Engineer: How does a nanobody grip a site where greasy and aromatic helix side chains lie among charged ones, next to a strand? The target is toxin ParE1/3/4 from Methylobacteriaceae, possibly one domain of it.

Target: MTIRTTRRANLDLIEIYMSGAVKFGNAHAEHYYAGLKTLLALLEERPQMARLRDEFVRPVRLYPYRAHVVAYIEQADGILIVRVLHGRQNWARHLT

Starting nanobody: EVQLVESGGGLVQPGGSLRLSCTTSTSVSSLLGIGWYRQAPGKQRELVASIRSDGKIIYADSMKGRFTISRDNARNTVFLEMNNLTTEDTAVYYCNAMYSENPDLIVFYWGQGTQVTVSS

Predicted starting complex, target first:
């Protein structure tokens, strides 16, 4: 089983880390990111924990993590992380 | 593996300036981000400045106006220009790179650090 990320998801992850470091300090950013990695590992083990949402341009699963939401899809041998966005963002605008 | 080599640290008087350099073993444009952190004795490591792969520059609020980060992609080098230094800027400055690497997703690489000491 494998966790893959899109290019956009990688930029989302860096933004989360850096904005957390600026606002709350590096120790907070490290802790937040470690918890996010733990969640991603759980989603890889149990990809159907979140229901498939088909109200967007493409079907996607959404799972919350603290202030953010992980958007992912199931693949034959794991998961693909499509985006990781703040919970207040317009998801239709970002899931294209 | 990404290797990072810092240089340019040293002893400087208050009000002085220094330029730090960080040379990478990998193309700077292939990294997700590269920049500078620092750690003063007894304190936690803190962000100073970083450049994302898409060109966005991020500074810690306390560094704005005094410090400038830049890069030279042809030489695989990132610079930190530090001006109007005070004793509170005394720290070890670390180059940091972020790279996408399975299975860890984002991997952080660190240099050995370069000491900056601001003292009369």

Analyst: It has to cover the nonpolar surface while satisfying the polar groups around it. All structures and binding changes here are computed, and none is confirmed by measurement. Numbering is sequential along each chain, and each step is compared with the template, the best design so far.

Engineer: What does the binder's Ile106 to Trp do, in CDR3?

Analyst: It underperforms in silico. Isoleucine lies against target Leu13, Ile14 and Tyr33, with a backbone hydrogen bond to Tyr33. The tryptophan version cannot be placed reliably, so the cause is unclear.

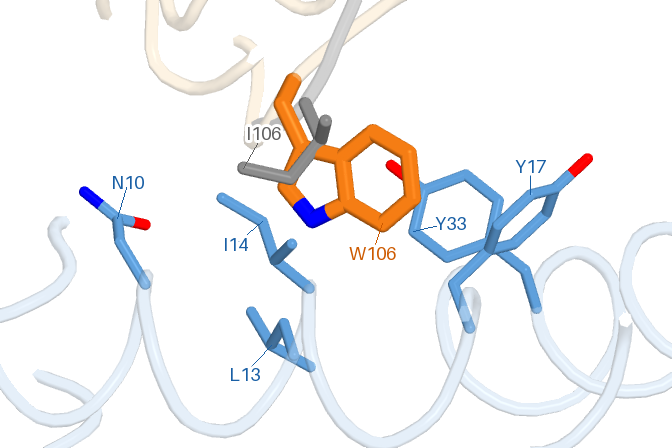
Ile106 to Trp near target Leu13, Ile14 and Tyr33, with the old side chain gray, the new orange and target residues blue. Each close-up shows one of several predicted models, with close polar atoms joined by dashes; a bond that most other predictions lack is treated as absent in the text.

Engineer: And Met98 to Ile with Asp104 to Leu, also in CDR3?

Analyst: Predicted affinity is lower. Methionine covers target Ile14 and Met18, while aspartate grazes Tyr33 and Lys37. The new arrangement is uncertain, and neither substitution can be blamed alone.

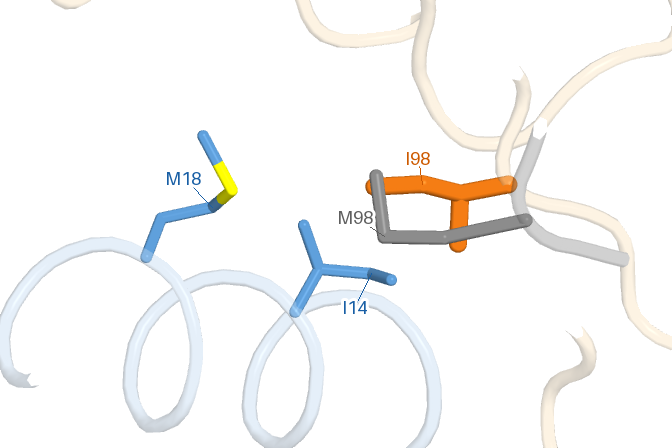
Met98 to Ile, with target Ile14 and Met18.

Engineer: What about Asp104 to Glu?

Analyst: Predicted affinity is about the same. The longer acid only brushes target Lys37, forming no salt bridge, so the template stays.

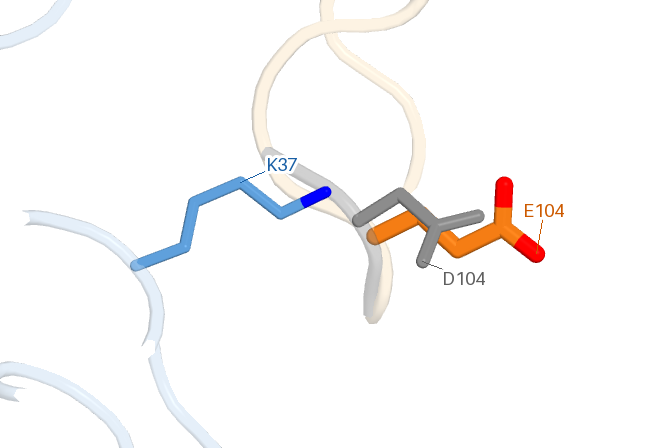
Asp104 to Glu, with target Lys37.

Engineer: Next door, Pro103 to Asp?

Analyst: That is predicted to bind better and becomes the template. Proline has no steady contact, whereas aspartate pairs backbone to backbone with Thr5 on the target's strand. Proline lacks an amide hydrogen and restricts the backbone, so replacing it may let the loop meet the strand. Binder Asp104 also bonds to Thr5, while binder Leu47 and Ser50 gain contact with target Ala21 and Met18, respectively.

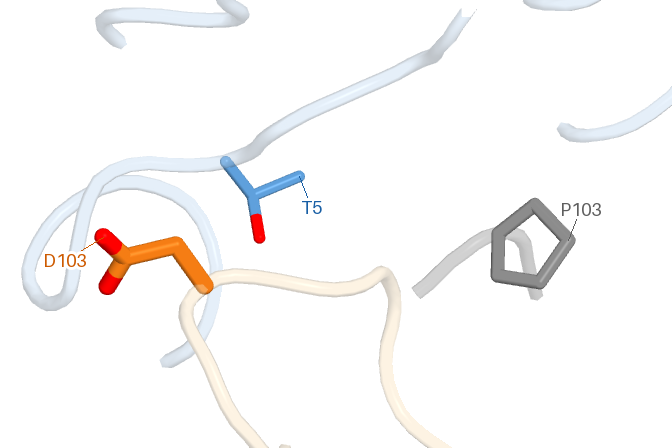
Pro103 to Asp near target Thr5, with the old binder laid onto the new pose.

Engineer: Now Ile106 to Trp together with Phe108 to Leu, in the same loop?

Analyst: The pair outperforms the template in silico and is carried forward. Tryptophan keeps isoleucine's contacts with target Asn10, Leu13 and Ile14, adds Tyr17 and Tyr33, and hydrogen-bonds to Tyr33. Phenylalanine touched both tyrosines, but leucine merely skims Tyr17. Tryptophan's different showing from before may reflect Asp103, Leu108 or both.

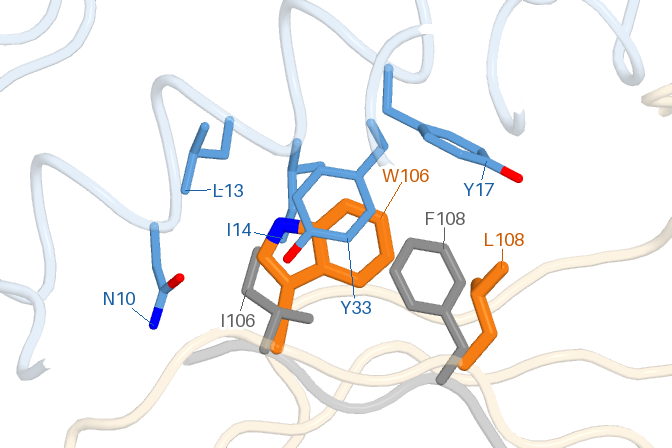
Ile106 to Trp and Phe108 to Leu, with target Asn10, Leu13, Ile14, Tyr17 and Tyr33.

Engineer: How does Leu32 to Ile fare, in CDR1?

Analyst: Predicted affinity is far lower. Both isomers touch target Asn10 and Ile14, so local contacts explain little. Binder Asp104 loses a backbone hydrogen bond to Asn10, perhaps because the earlier branch in isoleucine disturbs the fit.

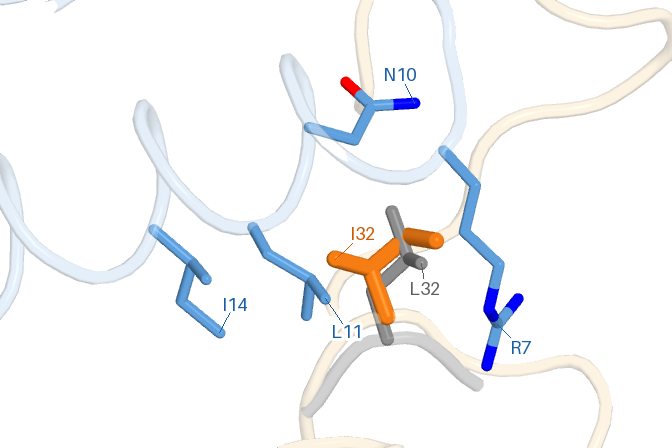
Leu32 to Ile, with target Arg7, Asn10, Leu11 and Ile14.

Engineer: And Leu108 to Trp?

Analyst: It performs about equally in silico, so leucine stays. The larger ring rests against target Tyr17 and Met18, but gains may be offset by losses elsewhere, including binder Met98's contact with Tyr17 and binder Leu105's with Ile3.

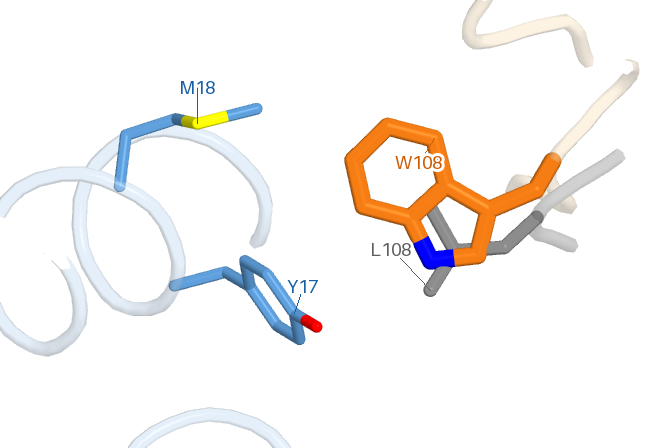
Leu108 to Trp, with target Tyr17 and Met18.

Engineer: What happens with Trp106 to Ser?

Analyst: It is predicted to bind far worse, and no dependable complex emerges. Serine is probably too small and polar to cover the target surface that tryptophan spans, from Asn10 to Tyr17 and across to Tyr33.

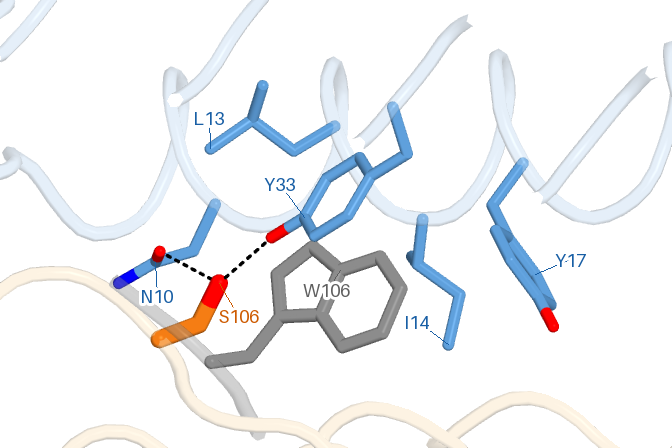
Trp106 to Ser, with target Asn10, Leu13, Ile14, Tyr17 and Tyr33.

Engineer: And Trp106 to Ser combined with Arg52 to Glu, in CDR2?

Analyst: This underperforms badly in silico, again with an uncertain placement. Arginine touches target Ile14 and forms a salt bridge with Glu15, which glutamate would be expected to repel. But serine alone already costs heavily, so the charge reversal cannot be judged separately.

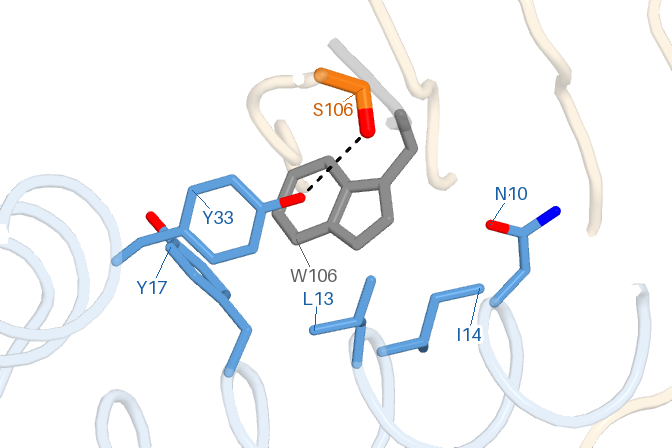
Trp106 to Ser, with target Asn10, Leu13, Ile14, Tyr17 and Tyr33.

Engineer: What about Trp106 to Leu?

Analyst: Predicted affinity is essentially unchanged, and tryptophan stays. Leucine still covers target Leu13 and Ile14, with backbone hydrogen bonds to Asn10 and Tyr33, while binder Leu108 picks up contact with Tyr33. Nonpolar bulk seems to matter more here than the ring itself.

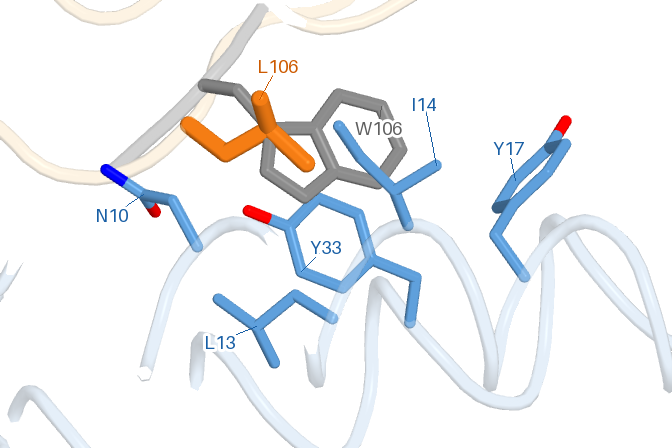
Trp106 to Leu, with target Asn10, Leu13, Ile14, Tyr17 and Tyr33.

Engineer: Back in CDR1, the binder's Gly33 to Asn?

Analyst: Predicted affinity is higher, making this the template. Glycine has no lasting contact, while asparagine leans against target Ile14, plausibly filling a gap. Binder Arg52 also reaches target Leu11, though binder Met98 lets go of Met18.

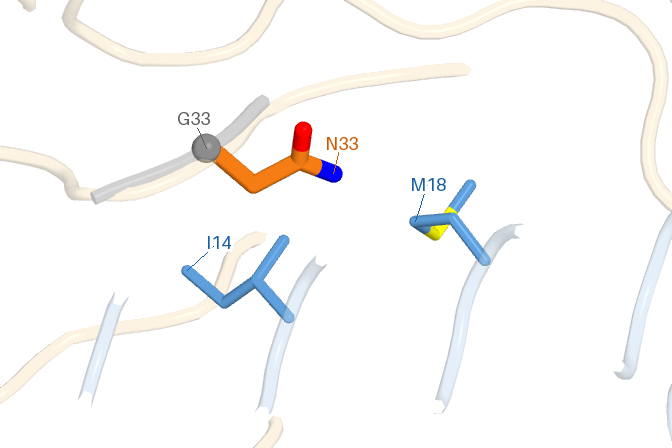
Gly33 to Asn, with target Ile14 and Met18.

Engineer: How about Arg52 to Ile with Leu105 to Val, in CDR3?

Analyst: Together they are predicted to bind much worse. Isoleucine keeps target Ile14 but gives up Leu11 and the Glu15 salt bridge. The shorter valine keeps Thr5 but loses Ile3 and Leu40, and binder Asp104's bond to Asn10 disappears. Either substitution could be responsible.

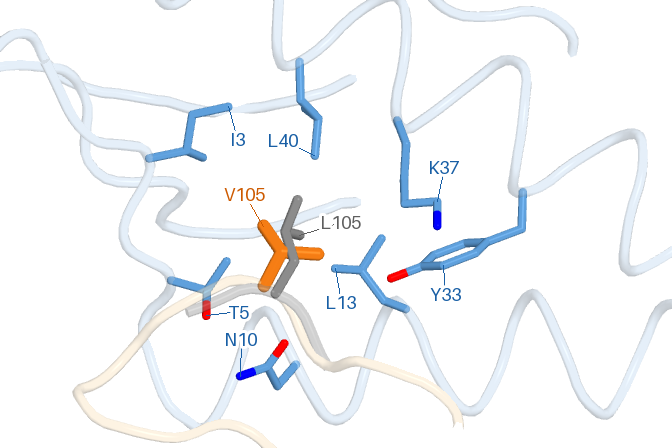
Leu105 to Val, with target Ile3, Thr5, Lys37 and Leu40 among the residues drawn.

Engineer: And Met98 to Trp?

Analyst: It underperforms by a wide margin in silico. Tryptophan adds target Met18 to methionine's Ile14 and Tyr17, but may displace its neighbors. Binder Trp106 loses Ile14 despite gaining a hydrogen bond to Tyr33, Leu105 loses Ile3, and Asp104 loses its bond to Asn10.

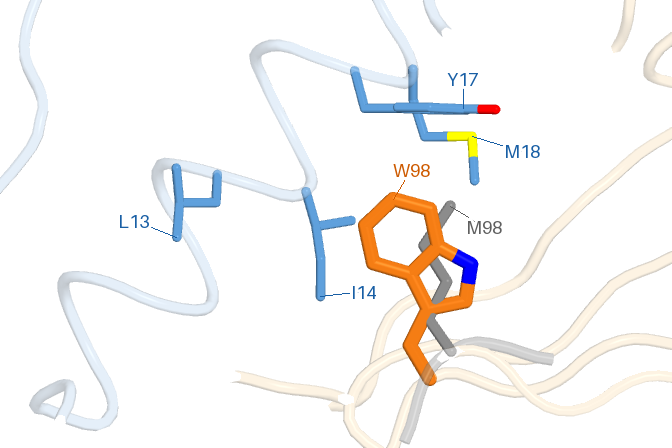
Met98 to Trp, with target Leu13, Ile14, Tyr17 and Met18.

Engineer: What does Leu105 to Gly do?

Analyst: Predicted affinity falls sharply, and the complex cannot be modelled with confidence. Leucine bridges the target's strand, at Ile3 and Thr5, and helical Leu40. Glycine removes that nonpolar link and probably loosens the loop.

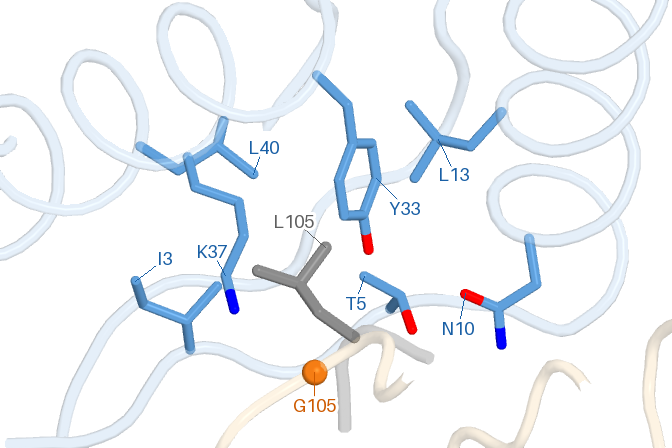
Leu105 to Gly, with target Ile3, Thr5, Lys37 and Leu40 among the residues drawn.

Engineer: In CDR2, Ser50 to Asn?

Analyst: That is predicted to bind worse. Asparagine presses on target Met18, which serine only grazes, but binder Ile58 loses its contact there. A polar amide may be poor cover for methionine.

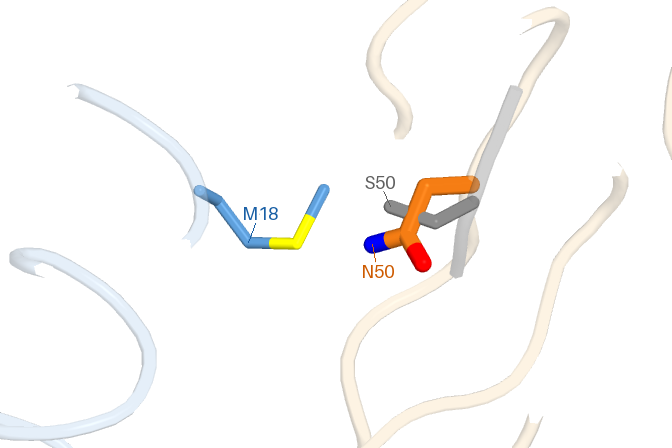
Ser50 to Asn, with target Met18.

Engineer: And Leu108 to His?

Analyst: It outperforms the template in silico and replaces it. Histidine keeps leucine's contact with target Tyr17 and adds hydrogen bonds to Tyr17 and Glu30, while binder Trp106 gains one to Tyr33. A polar ring seems to suit this mixed aromatic and acidic patch.

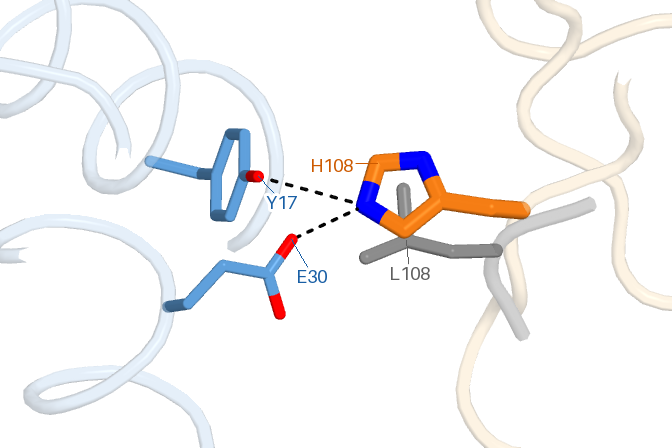
Leu108 to His, with target Tyr17 and Glu30.

Engineer: What about Ile58 to Gln, in CDR2?

Analyst: It is predicted to bind about as well, so isoleucine stays. Glutamine trades contact with target Met18 for Val22, apparently an even exchange.

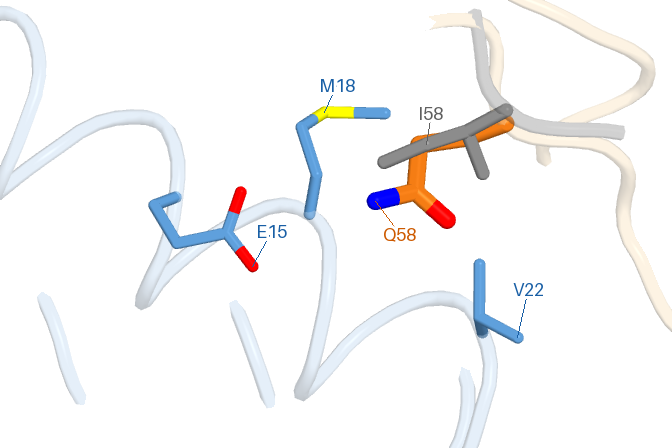
Ile58 to Gln, with target Glu15, Met18 and Val22.

Engineer: And Leu32 to Met with Met98 to Phe?

Analyst: Predicted affinity is lower. Methionine at binder position 32 keeps target Asn10 and Ile14 but swaps Arg7 for Leu11. Phenylalanine adds Met18 to Ile14 and Tyr17. These contacts do not explain the decline or show which substitution causes it.

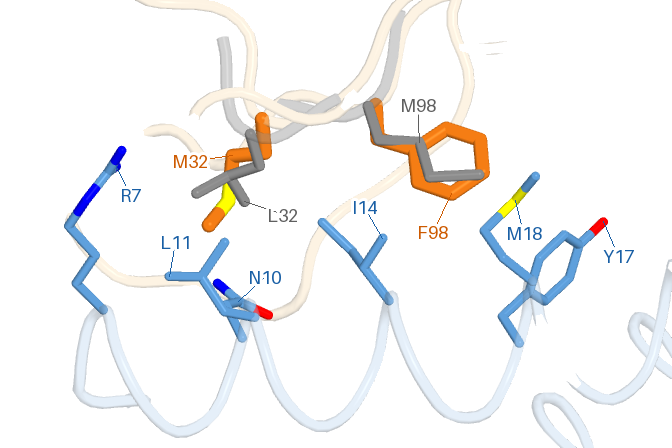
Leu32 to Met and Met98 to Phe, with target Arg7, Asn10, Leu11, Ile14, Tyr17 and Met18.

Engineer: Which design comes out best overall?

Analyst: The template carrying Gly33 to Asn, Pro103 to Asp, Ile106 to Trp and Phe108 to His. It is predicted to bind far better than the start, with a confidently modelled interface.

Final nanobody: EVQLVESGGGLVQPGGSLRLSCTTSTSVSSLLNIGWYRQAPGKQRELVASIRSDGKIIYADSMKGRFTISRDNARNTVFLEMNNLTTEDTAVYYCNAMYSENDDLWVHYWGQGTQVTVSS

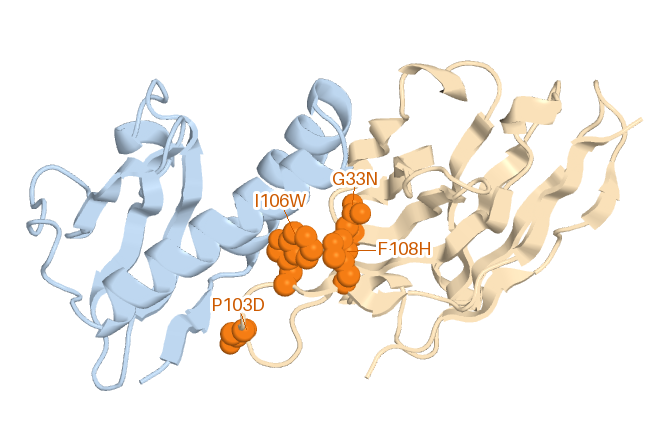
The whole final complex, with the target pale blue, the binder pale orange and side chains that differ from the start as orange spheres.

Engineer: So what does this target want from a binder?

Analyst: The predictions favor close cover of the helix around target Ile14, supplied by binder Leu32, Asn33, Met98 and a large nonpolar residue at 106, either tryptophan or leucine. Along the target's strand, they favor a backbone at binder position 103 that can pair with Thr5, and Leu105 reaching Ile3 and Leu40. Among the polar contacts, they favor binder His108 beside target Tyr17 and Glu30. Binder Arg52 and Lys56 keep their salt bridges to Glu15, though neither is tested alone.

They disfavor stripping the binder's side chain at 105 or 106, and placing proline at 103, isoleucine at 32, tryptophan at 98 or asparagine at 50. Extra contact at one position tends not to help when neighboring residues lose theirs.